# Nanobody variants against a ParB/Sulfiredoxin domain-containing protein

The target was a ParB/Sulfiredoxin domain-containing protein from Erysipelotrichales.

Target sequence: MKIEAAALSEIQFKECAYPKTLKDSLKRIGLNFPIHVRKLRDGYQCVDGAKRLSAIQQILKEDPAFHKFQSIRILVVETARTAPPYHLHNHH

Starting nanobody, numbered sequentially along the chain: QLQLVESGGGLVQAGGSLRLSCTASGSLRGMGWFRQGPGKEREFVAYIVISTGSTDYADSVKGRFTISRDNAKNTLYLQMNSLKSEDTAVYYCAAQFIEDPDTEVWGKGTRVTVSS

Predicted complex (target, then binder):
Amino acid sequence: MKIEAAALSEIQFKECAYPKTLKDSLKRIGLNFPIHVRKLRDGYQCVDGAKRLSAIQQILKEDPAFHKFQSIRILVVETARTAPPYHLHNHH
Amino acid sequence: QLQLVESGGGLVQAGGSLRLSCTASGSLRGMGWFRQGPGKEREFVAYIVISTGSTDYADSVKGRFTISRDNAKNTLYLQMNSLKSEDTAVYYCAAQFIEDPDTEVWGKGTRVTVSS
Repeated sequence: MKIEAAALSEIQFKECAYPKTLKDSLKRIGLNFPIHVRKLRDGYQCVDGAKRLSAIQQILKEDPAFHKFQSIRILVVETARTAPPYHLHNHH
Repeated sequence: QLQLVESGGGLVQAGGSLRLSCTASGSLRGMGWFRQGPGKEREFVAYIVISTGSTDYADSVKGRFTISRDNAKNTLYLQMNSLKSEDTAVYYCAAQFIEDPDTEVWGKGTRVTVSS
């Protein structure tokens, strides 16, 4: 298990609502605990941290050059073998 | 009101060892140690995922520091061996809750001074 860095564009996640206080805290102090991810062949899938990623996405939408989130601290906690492609599920 | 209480800091000679403790209450997802040296920004030291026991370390402390947890006591430890003057810092314990892992809770810090 190793903490790494990734661009937001490399992390697949489900957008979700988040408290304004979370966005404000992220802008002020950055991300200290890593986002938990599953490694894919090309990038990562968020396992835990979708609220933080949703807030970071909005911060970067408002200011694409925001220095704290040009890379995002991540922790790979599992492999892609446990993440079946759900949209392929319905083509058989 | 949740509080994290660190202990075990002190003065130690280079090459020596020290063990930090952090006691927390509540249902925790992850815990970590961070440190801030004189004139430096706070930096990551070590992290543990509570459910799996999986750990990671900053490169500067790998092989010298060991994070561990006693689940029965809700106590996080940082065993620091082969200490160097660069390890002088205030050490902070931090935690994530299961219910809201996006919120970080921090202790007040414990001071470690490594003399040459």

All structures and binding effects described here were computed, not measured.

## 1. S54D

S54D left predicted affinity about the same, and the starting design remained the reference. The binder's Ser54 had rested against target Met1, and Asp54 did likewise, with no evident partner for its added charge.

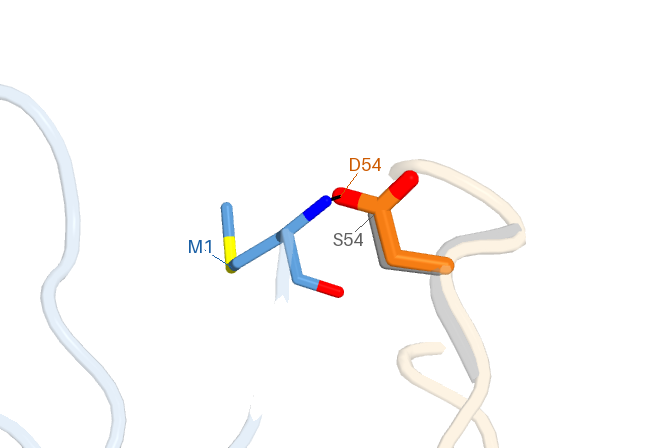
S54D beside target Met1, with the old binder laid onto the new pose, the old side chain in gray, the new in orange and the target in blue. The close-ups each come from a single predicted structure, whose polar contacts are dashed; the discussion ignores those that don't recur across predictions.

## 2. Q96Y and D102S

The combination of Q96Y and D102S was disfavored by the calculation. In the reference, binder Gln96 lay against target Phe33, while binder Asp102 touched target Leu22 and Lys51 and held target Arg52 through a salt bridge and a backbone hydrogen bond. The variant could not be placed reliably, and neither substitution could be blamed alone.

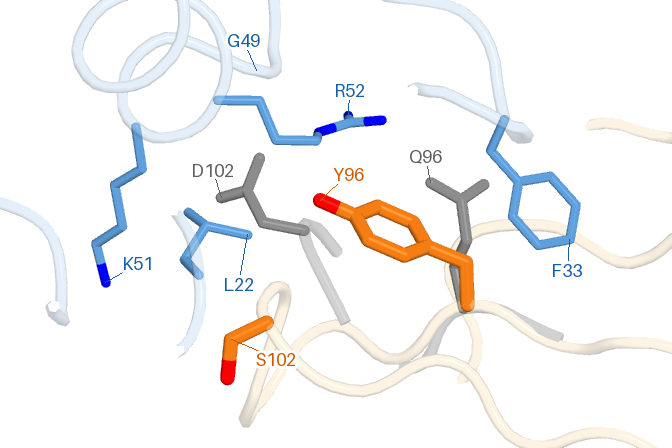
Q96Y and D102S laid onto the earlier pose, with target Leu22, Phe33, Lys51 and Arg52.

## 3. Q96F

With Q96F alone, predicted affinity fell. No dependable pose showed what became of the contact between binder Gln96 and target Phe33. Aromatic rings often pack well together, but this result and the preceding tyrosine variant suggested too little room for one here.

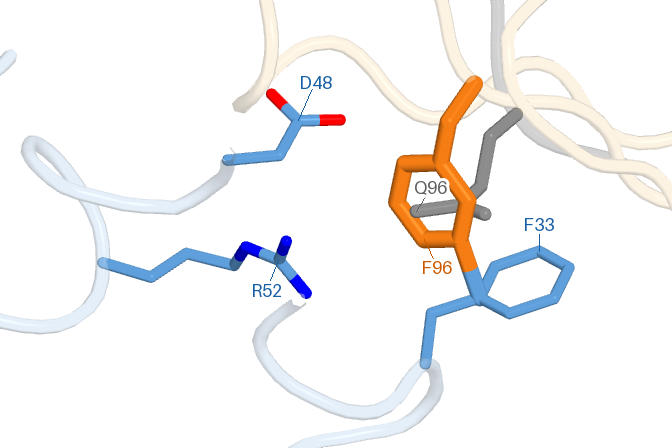
Q96F with target Phe33, Asp48 and Arg52.

## 4. S54I

S54I was level with the reference by the score and was not kept. Unlike serine, Ile54 had no persistent contact with target Met1. Binder Val49 also left Met1, and binder Glu104 lost its hydrogen bond to the backbone of target Phe33. The contacts did not explain why these losses cost so little.

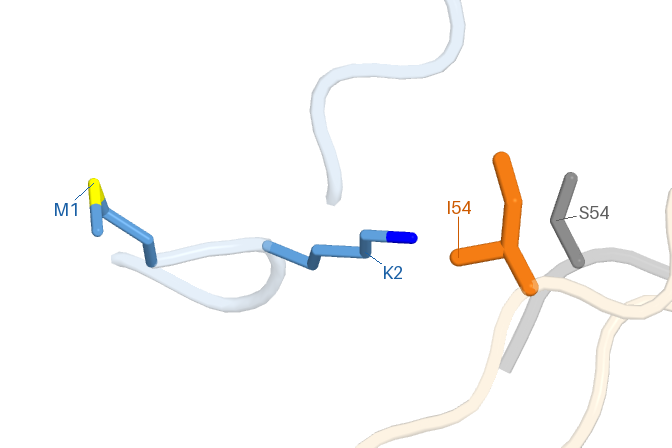
S54I with target Met1 and Lys2.

## 5. S54T

S54T was expected neither to help nor to hurt, so serine stayed. Threonine preserved the packing against target Met1, although binder Val49 lost its own. The hydrogen bonds from binder Asp56 and Glu104 to the target backbone at Ile3 and Phe33, respectively, also disappeared. Position 54 appeared tolerant of charged, polar and nonpolar side chains.

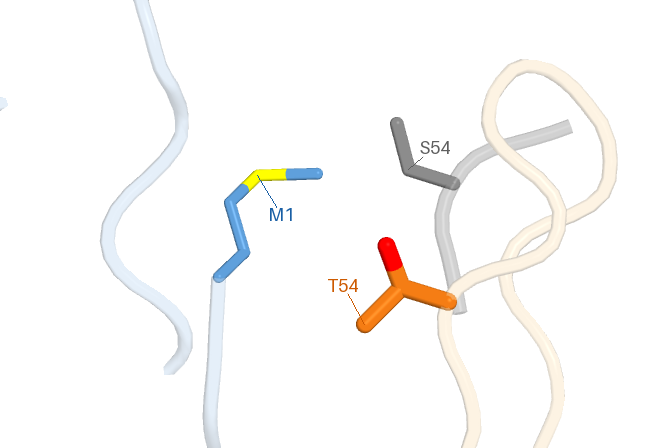
S54T beside target Met1.

## 6. R29K and Q96L

Predicted affinity rose sharply with R29K and Q96L, and this variant became the reference. Binder Lys29 kept arginine's salt bridge to target Asp48, but lacked its hydrogen bond to target His36 and sat near the like charge of target Arg52. Binder Leu96 replaced glutamine against target Phe33. Elsewhere, binder Val49 reached target His36, binder Pro101 left target Asp48, and binder Asp102 lost its backbone hydrogen bond to target Arg52.

A nonpolar leucine plausibly suited the phenyl ring better than a polar amide, though neither substitution was tested alone.

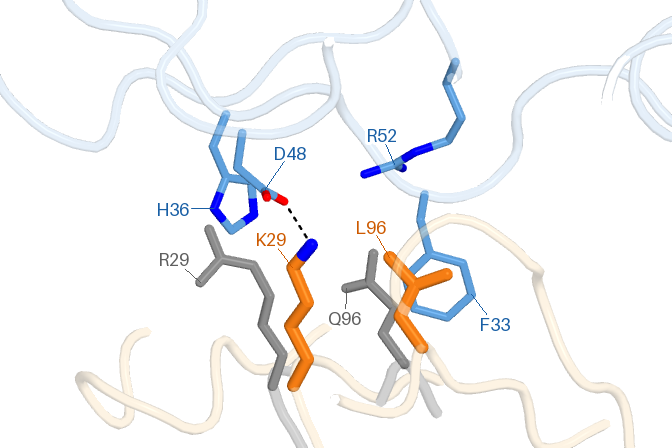
R29K and Q96L with target Phe33, His36, Asp48 and Arg52.

## 7. K29F

K29F was predicted to destabilize the complex greatly. Binder Phe29 lay against target Asp48, but a neutral ring could not replace lysine's salt bridge. Binder Asp102 also lost touch with target Leu22. The target's carboxylate seemed to need a positive partner more than mere contact.

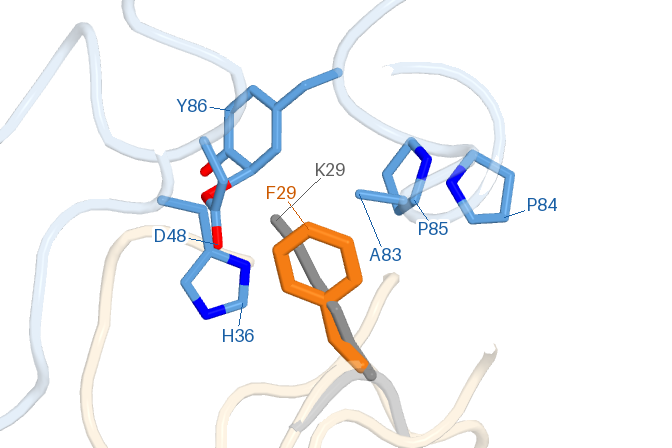
K29F with target His36, Asp48 and Ala83 through Tyr86, the old binder laid onto the new pose.

## 8. D56Y and D100L

Together, D56Y and D100L made little difference to predicted affinity and were not carried forward. Binder Asp56 had touched target Met1 and Lys2 and hydrogen-bonded to the backbone of Ile3. Tyr56 instead met target Met1 and Leu75, perhaps trading polar bonding for comparable nonpolar packing. Binder position 100 made no lasting contact in either form, and binder Asp102 drew away from target Lys51.

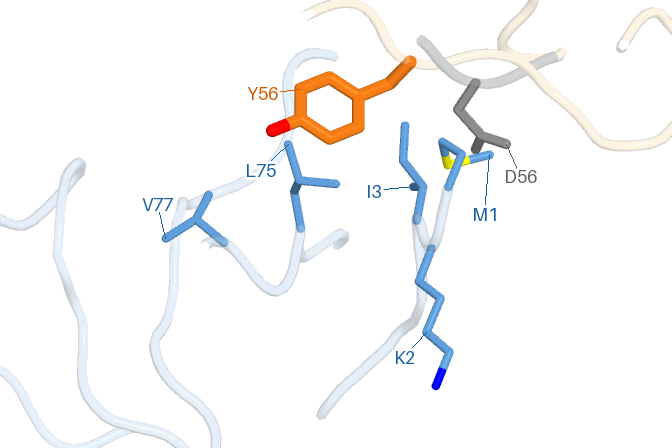
D56Y with target Met1, Lys2, Ile3, Leu75 and Val77.

## 9. D102G

By the score, D102G was inferior to the reference. Binder Asp102 had nestled among target Leu22, Lys51 and Arg52, forming a salt bridge with the arginine, whereas glycine only grazed Leu22 and Arg52. Binder Lys29 settled against target Asp48 and away from Arg52, but this apparently did not repay the missing carboxylate and packing.

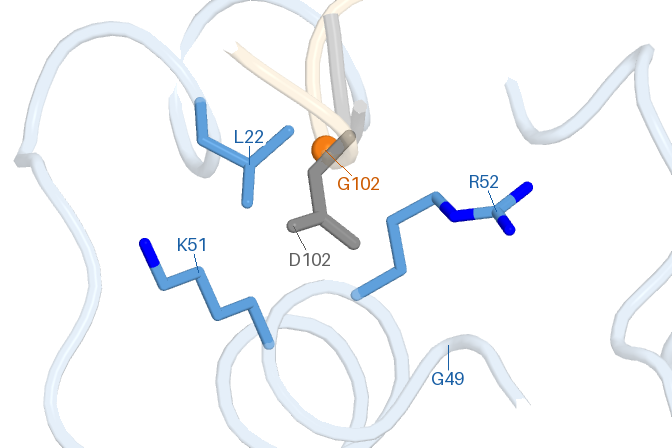
D102G with target Leu22, Gly49, Lys51 and Arg52.

## 10. V49Y and E104V

The variant carrying V49Y and E104V was strongly disfavored by the calculation. Binder Val49 had contacted target Met1 and His36, and binder Glu104 had hydrogen-bonded to the target's Asn32 side chain and the backbone of Asn32 and Phe33. A valine side chain cannot make such bonds, and tyrosine may have crowded its site. Without a trustworthy pose or separate variants, the cause remained open.

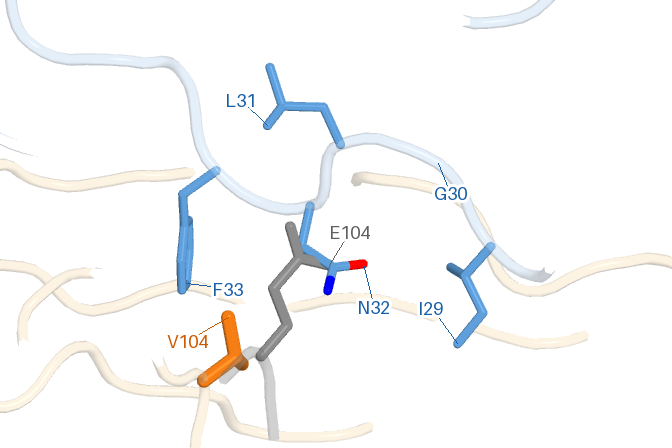
E104V beside the target stretch from Ile29 to Phe33.

## 11. K29S

K29S sent predicted affinity down steeply. The short, neutral serine scarcely reached target Asp48, and the salt bridge vanished. Binder Asp102 gained contact with target Gly49 and a hydrogen bond to the Arg52 backbone but left Leu22, while binder Asp56 left target Met1. Since both a large and a small neutral residue fared poorly at binder position 29, charge was the likely requirement.

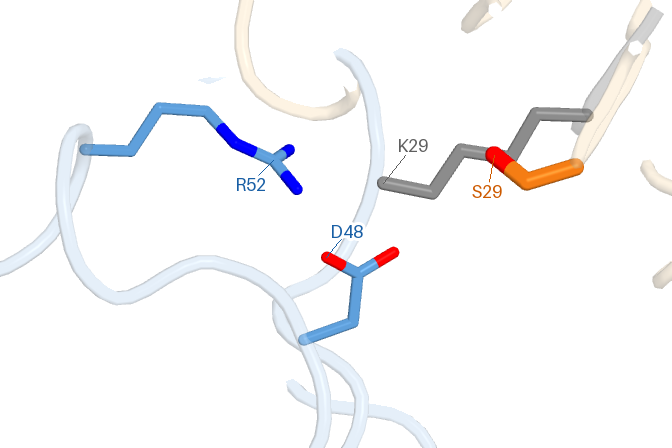
K29S with target Asp48 and Arg52.

## 12. L96V

L96V was expected to hurt considerably. Binder Leu96 had leaned on target Phe33, and the valine variant gave no reliable pose for comparison. Valine is also nonpolar, but shorter and branched nearer the backbone. Taken with the aromatic variants, this suggested that reach and shape mattered beyond hydrophobicity.

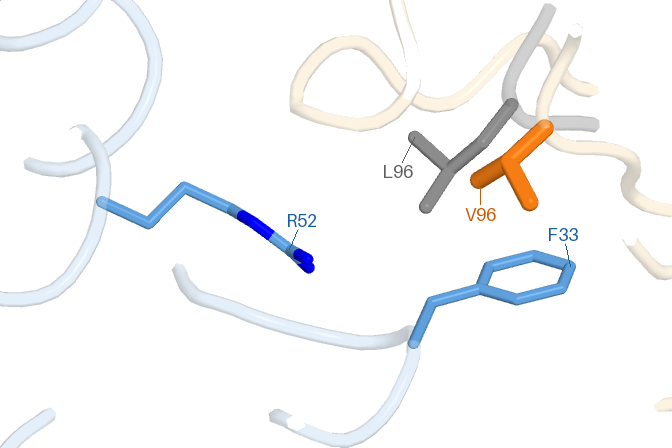
L96V with target Phe33 and Arg52.

## 13. M31F and D102T

Pairing M31F with D102T was predicted to destabilize the complex. Binder residue 31 only brushed target Phe33, whether methionine or phenylalanine. Binder Thr102 stayed against target Leu22 and Lys51 but lost the salt bridge to Arg52, and binder Lys29 no longer lay near that arginine. As with D102G, the missing negative charge was a plausible cause, although M31F could have contributed.

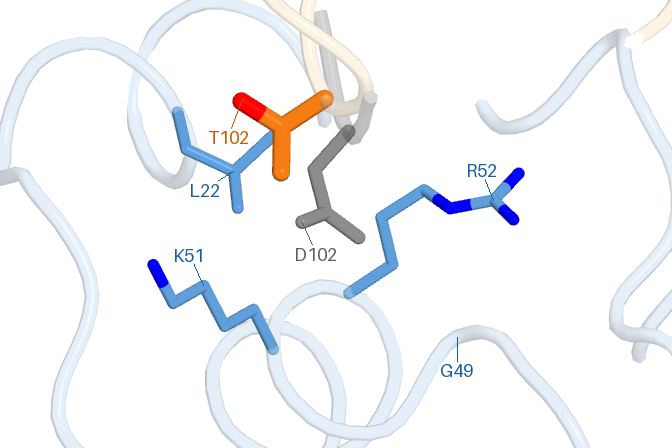
D102T with target Leu22, Gly49, Lys51 and Arg52.

## 14. G32A

G32A was favored by the calculation and joined Lys29 and Leu96 in the reference. Binder Gly32 had hardly reached target Phe33, whereas alanine's methyl group packed against it, probably filling a small gap. Binder Phe34 gave up its contact with that residue, while binder Tyr47 gained one with target Met1 and binder Glu104 with target Ile29.

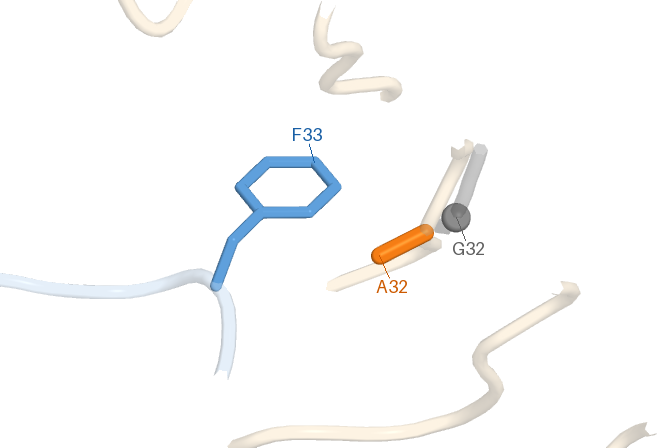
G32A beside target Phe33.

## 15. G30E

The G30E variant was far superior by the score and became the reference. Where binder Gly30 had only skimmed target Phe33, glutamate packed against both Phe33 and His36 of the target and hydrogen-bonded to the histidine. These gains apparently outweighed any repulsion from the nearby target Asp48, which the neighboring binder Lys29 may have softened.

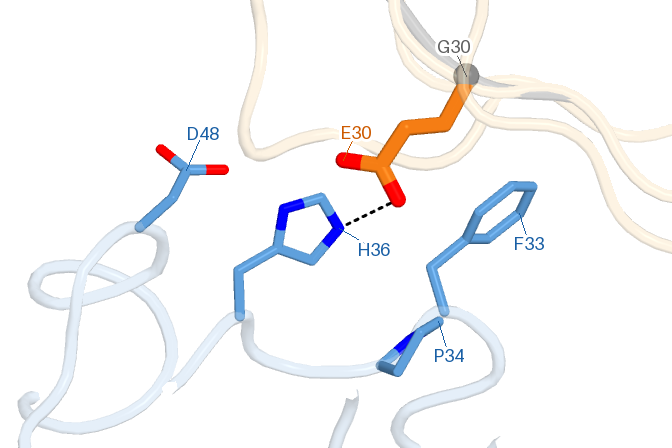
G30E with target Phe33, Pro34, His36 and Asp48.

## 16. A32Y and S54M

With A32Y and S54M, predicted affinity fell far below the reference. Binder Tyr32 extended alanine's contact with target Phe33 to Pro34, while binder Met54 exchanged target Met1 for glancing contact with Leu75 and Val77. Binder Phe34 and Trp106 now met target Phe33, but binder Glu30 lost it, and binder Tyr47 left target Met1 and Ile3.

Given the earlier tolerance at position 54, crowding by tyrosine was the likelier explanation, though it was not isolated.

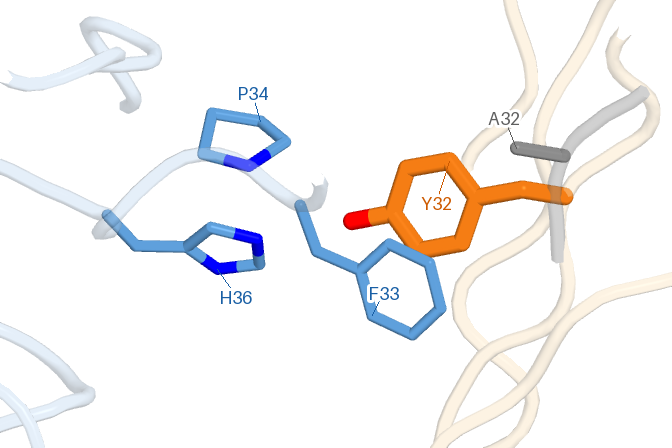
A32Y with target Phe33, Pro34 and His36.

## 17. D56Y

On its own, D56Y was neither favored nor disfavored by the calculation, and the reference stood. Tyrosine reached target Leu75 but gave up aspartate's contacts with target Met1 and Lys2 and its hydrogen bond to the Ile3 backbone. Binder Tyr47 lost target Met1 and Leu75, and binder Val49 also lost Met1. The contacts alone did not account for the unchanged outcome.

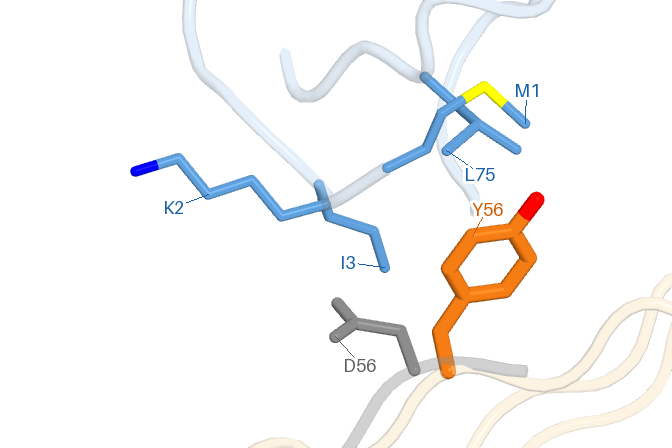
D56Y with target Met1, Lys2, Ile3 and Leu75.

## Final design and the target's preferences

The best design carried R29K, G30E, G32A and Q96L. Its predicted affinity was far above that of the start, and its interface was modelled with confidence.

Final sequence: QLQLVESGGGLVQAGGSLRLSCTASGSLKEMAWFRQGPGKEREFVAYIVISTGSTDYADSVKGRFTISRDNAKNTLYLQMNSLKSEDTAVYYCAALFIEDPDTEVWGKGTRVTVSS

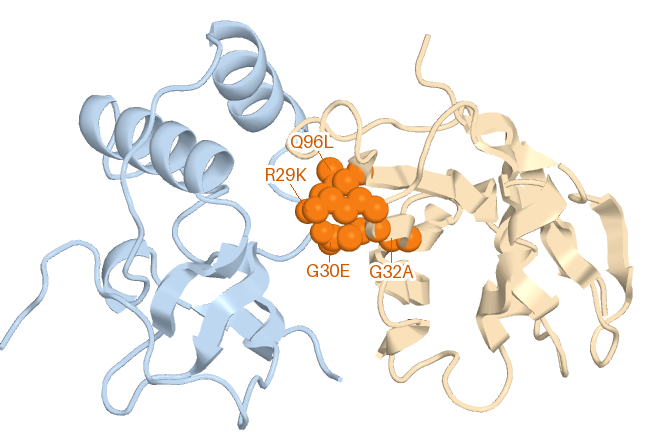
The whole final complex, with the target in pale blue, the binder in pale orange and side chains that differ from the start as orange spheres.

The predictions favored a close nonpolar fit around target Phe33, with alanine at binder position 32 and leucine at 96, alongside the unchanged Ala94. They also favored complementary polar partners: binder Lys29 for target Asp48, binder Asp102 for target Arg52, and binder Glu30 for target His36. Binder Tyr47 and Glu104 supplied broad packing and hydrogen bonds, although the former was never varied and the latter never alone.

Binder positions 54 and 56, near the target's N-terminus, accepted several substitutions without predicted gain. The calculations argued against removing the charge at binder position 29 or 102, and against valine or an aromatic ring at 96. Less certainly, because the evidence came from paired substitutions, they disfavored a bulky residue at 32 and the combination of tyrosine at 49 with valine at 104.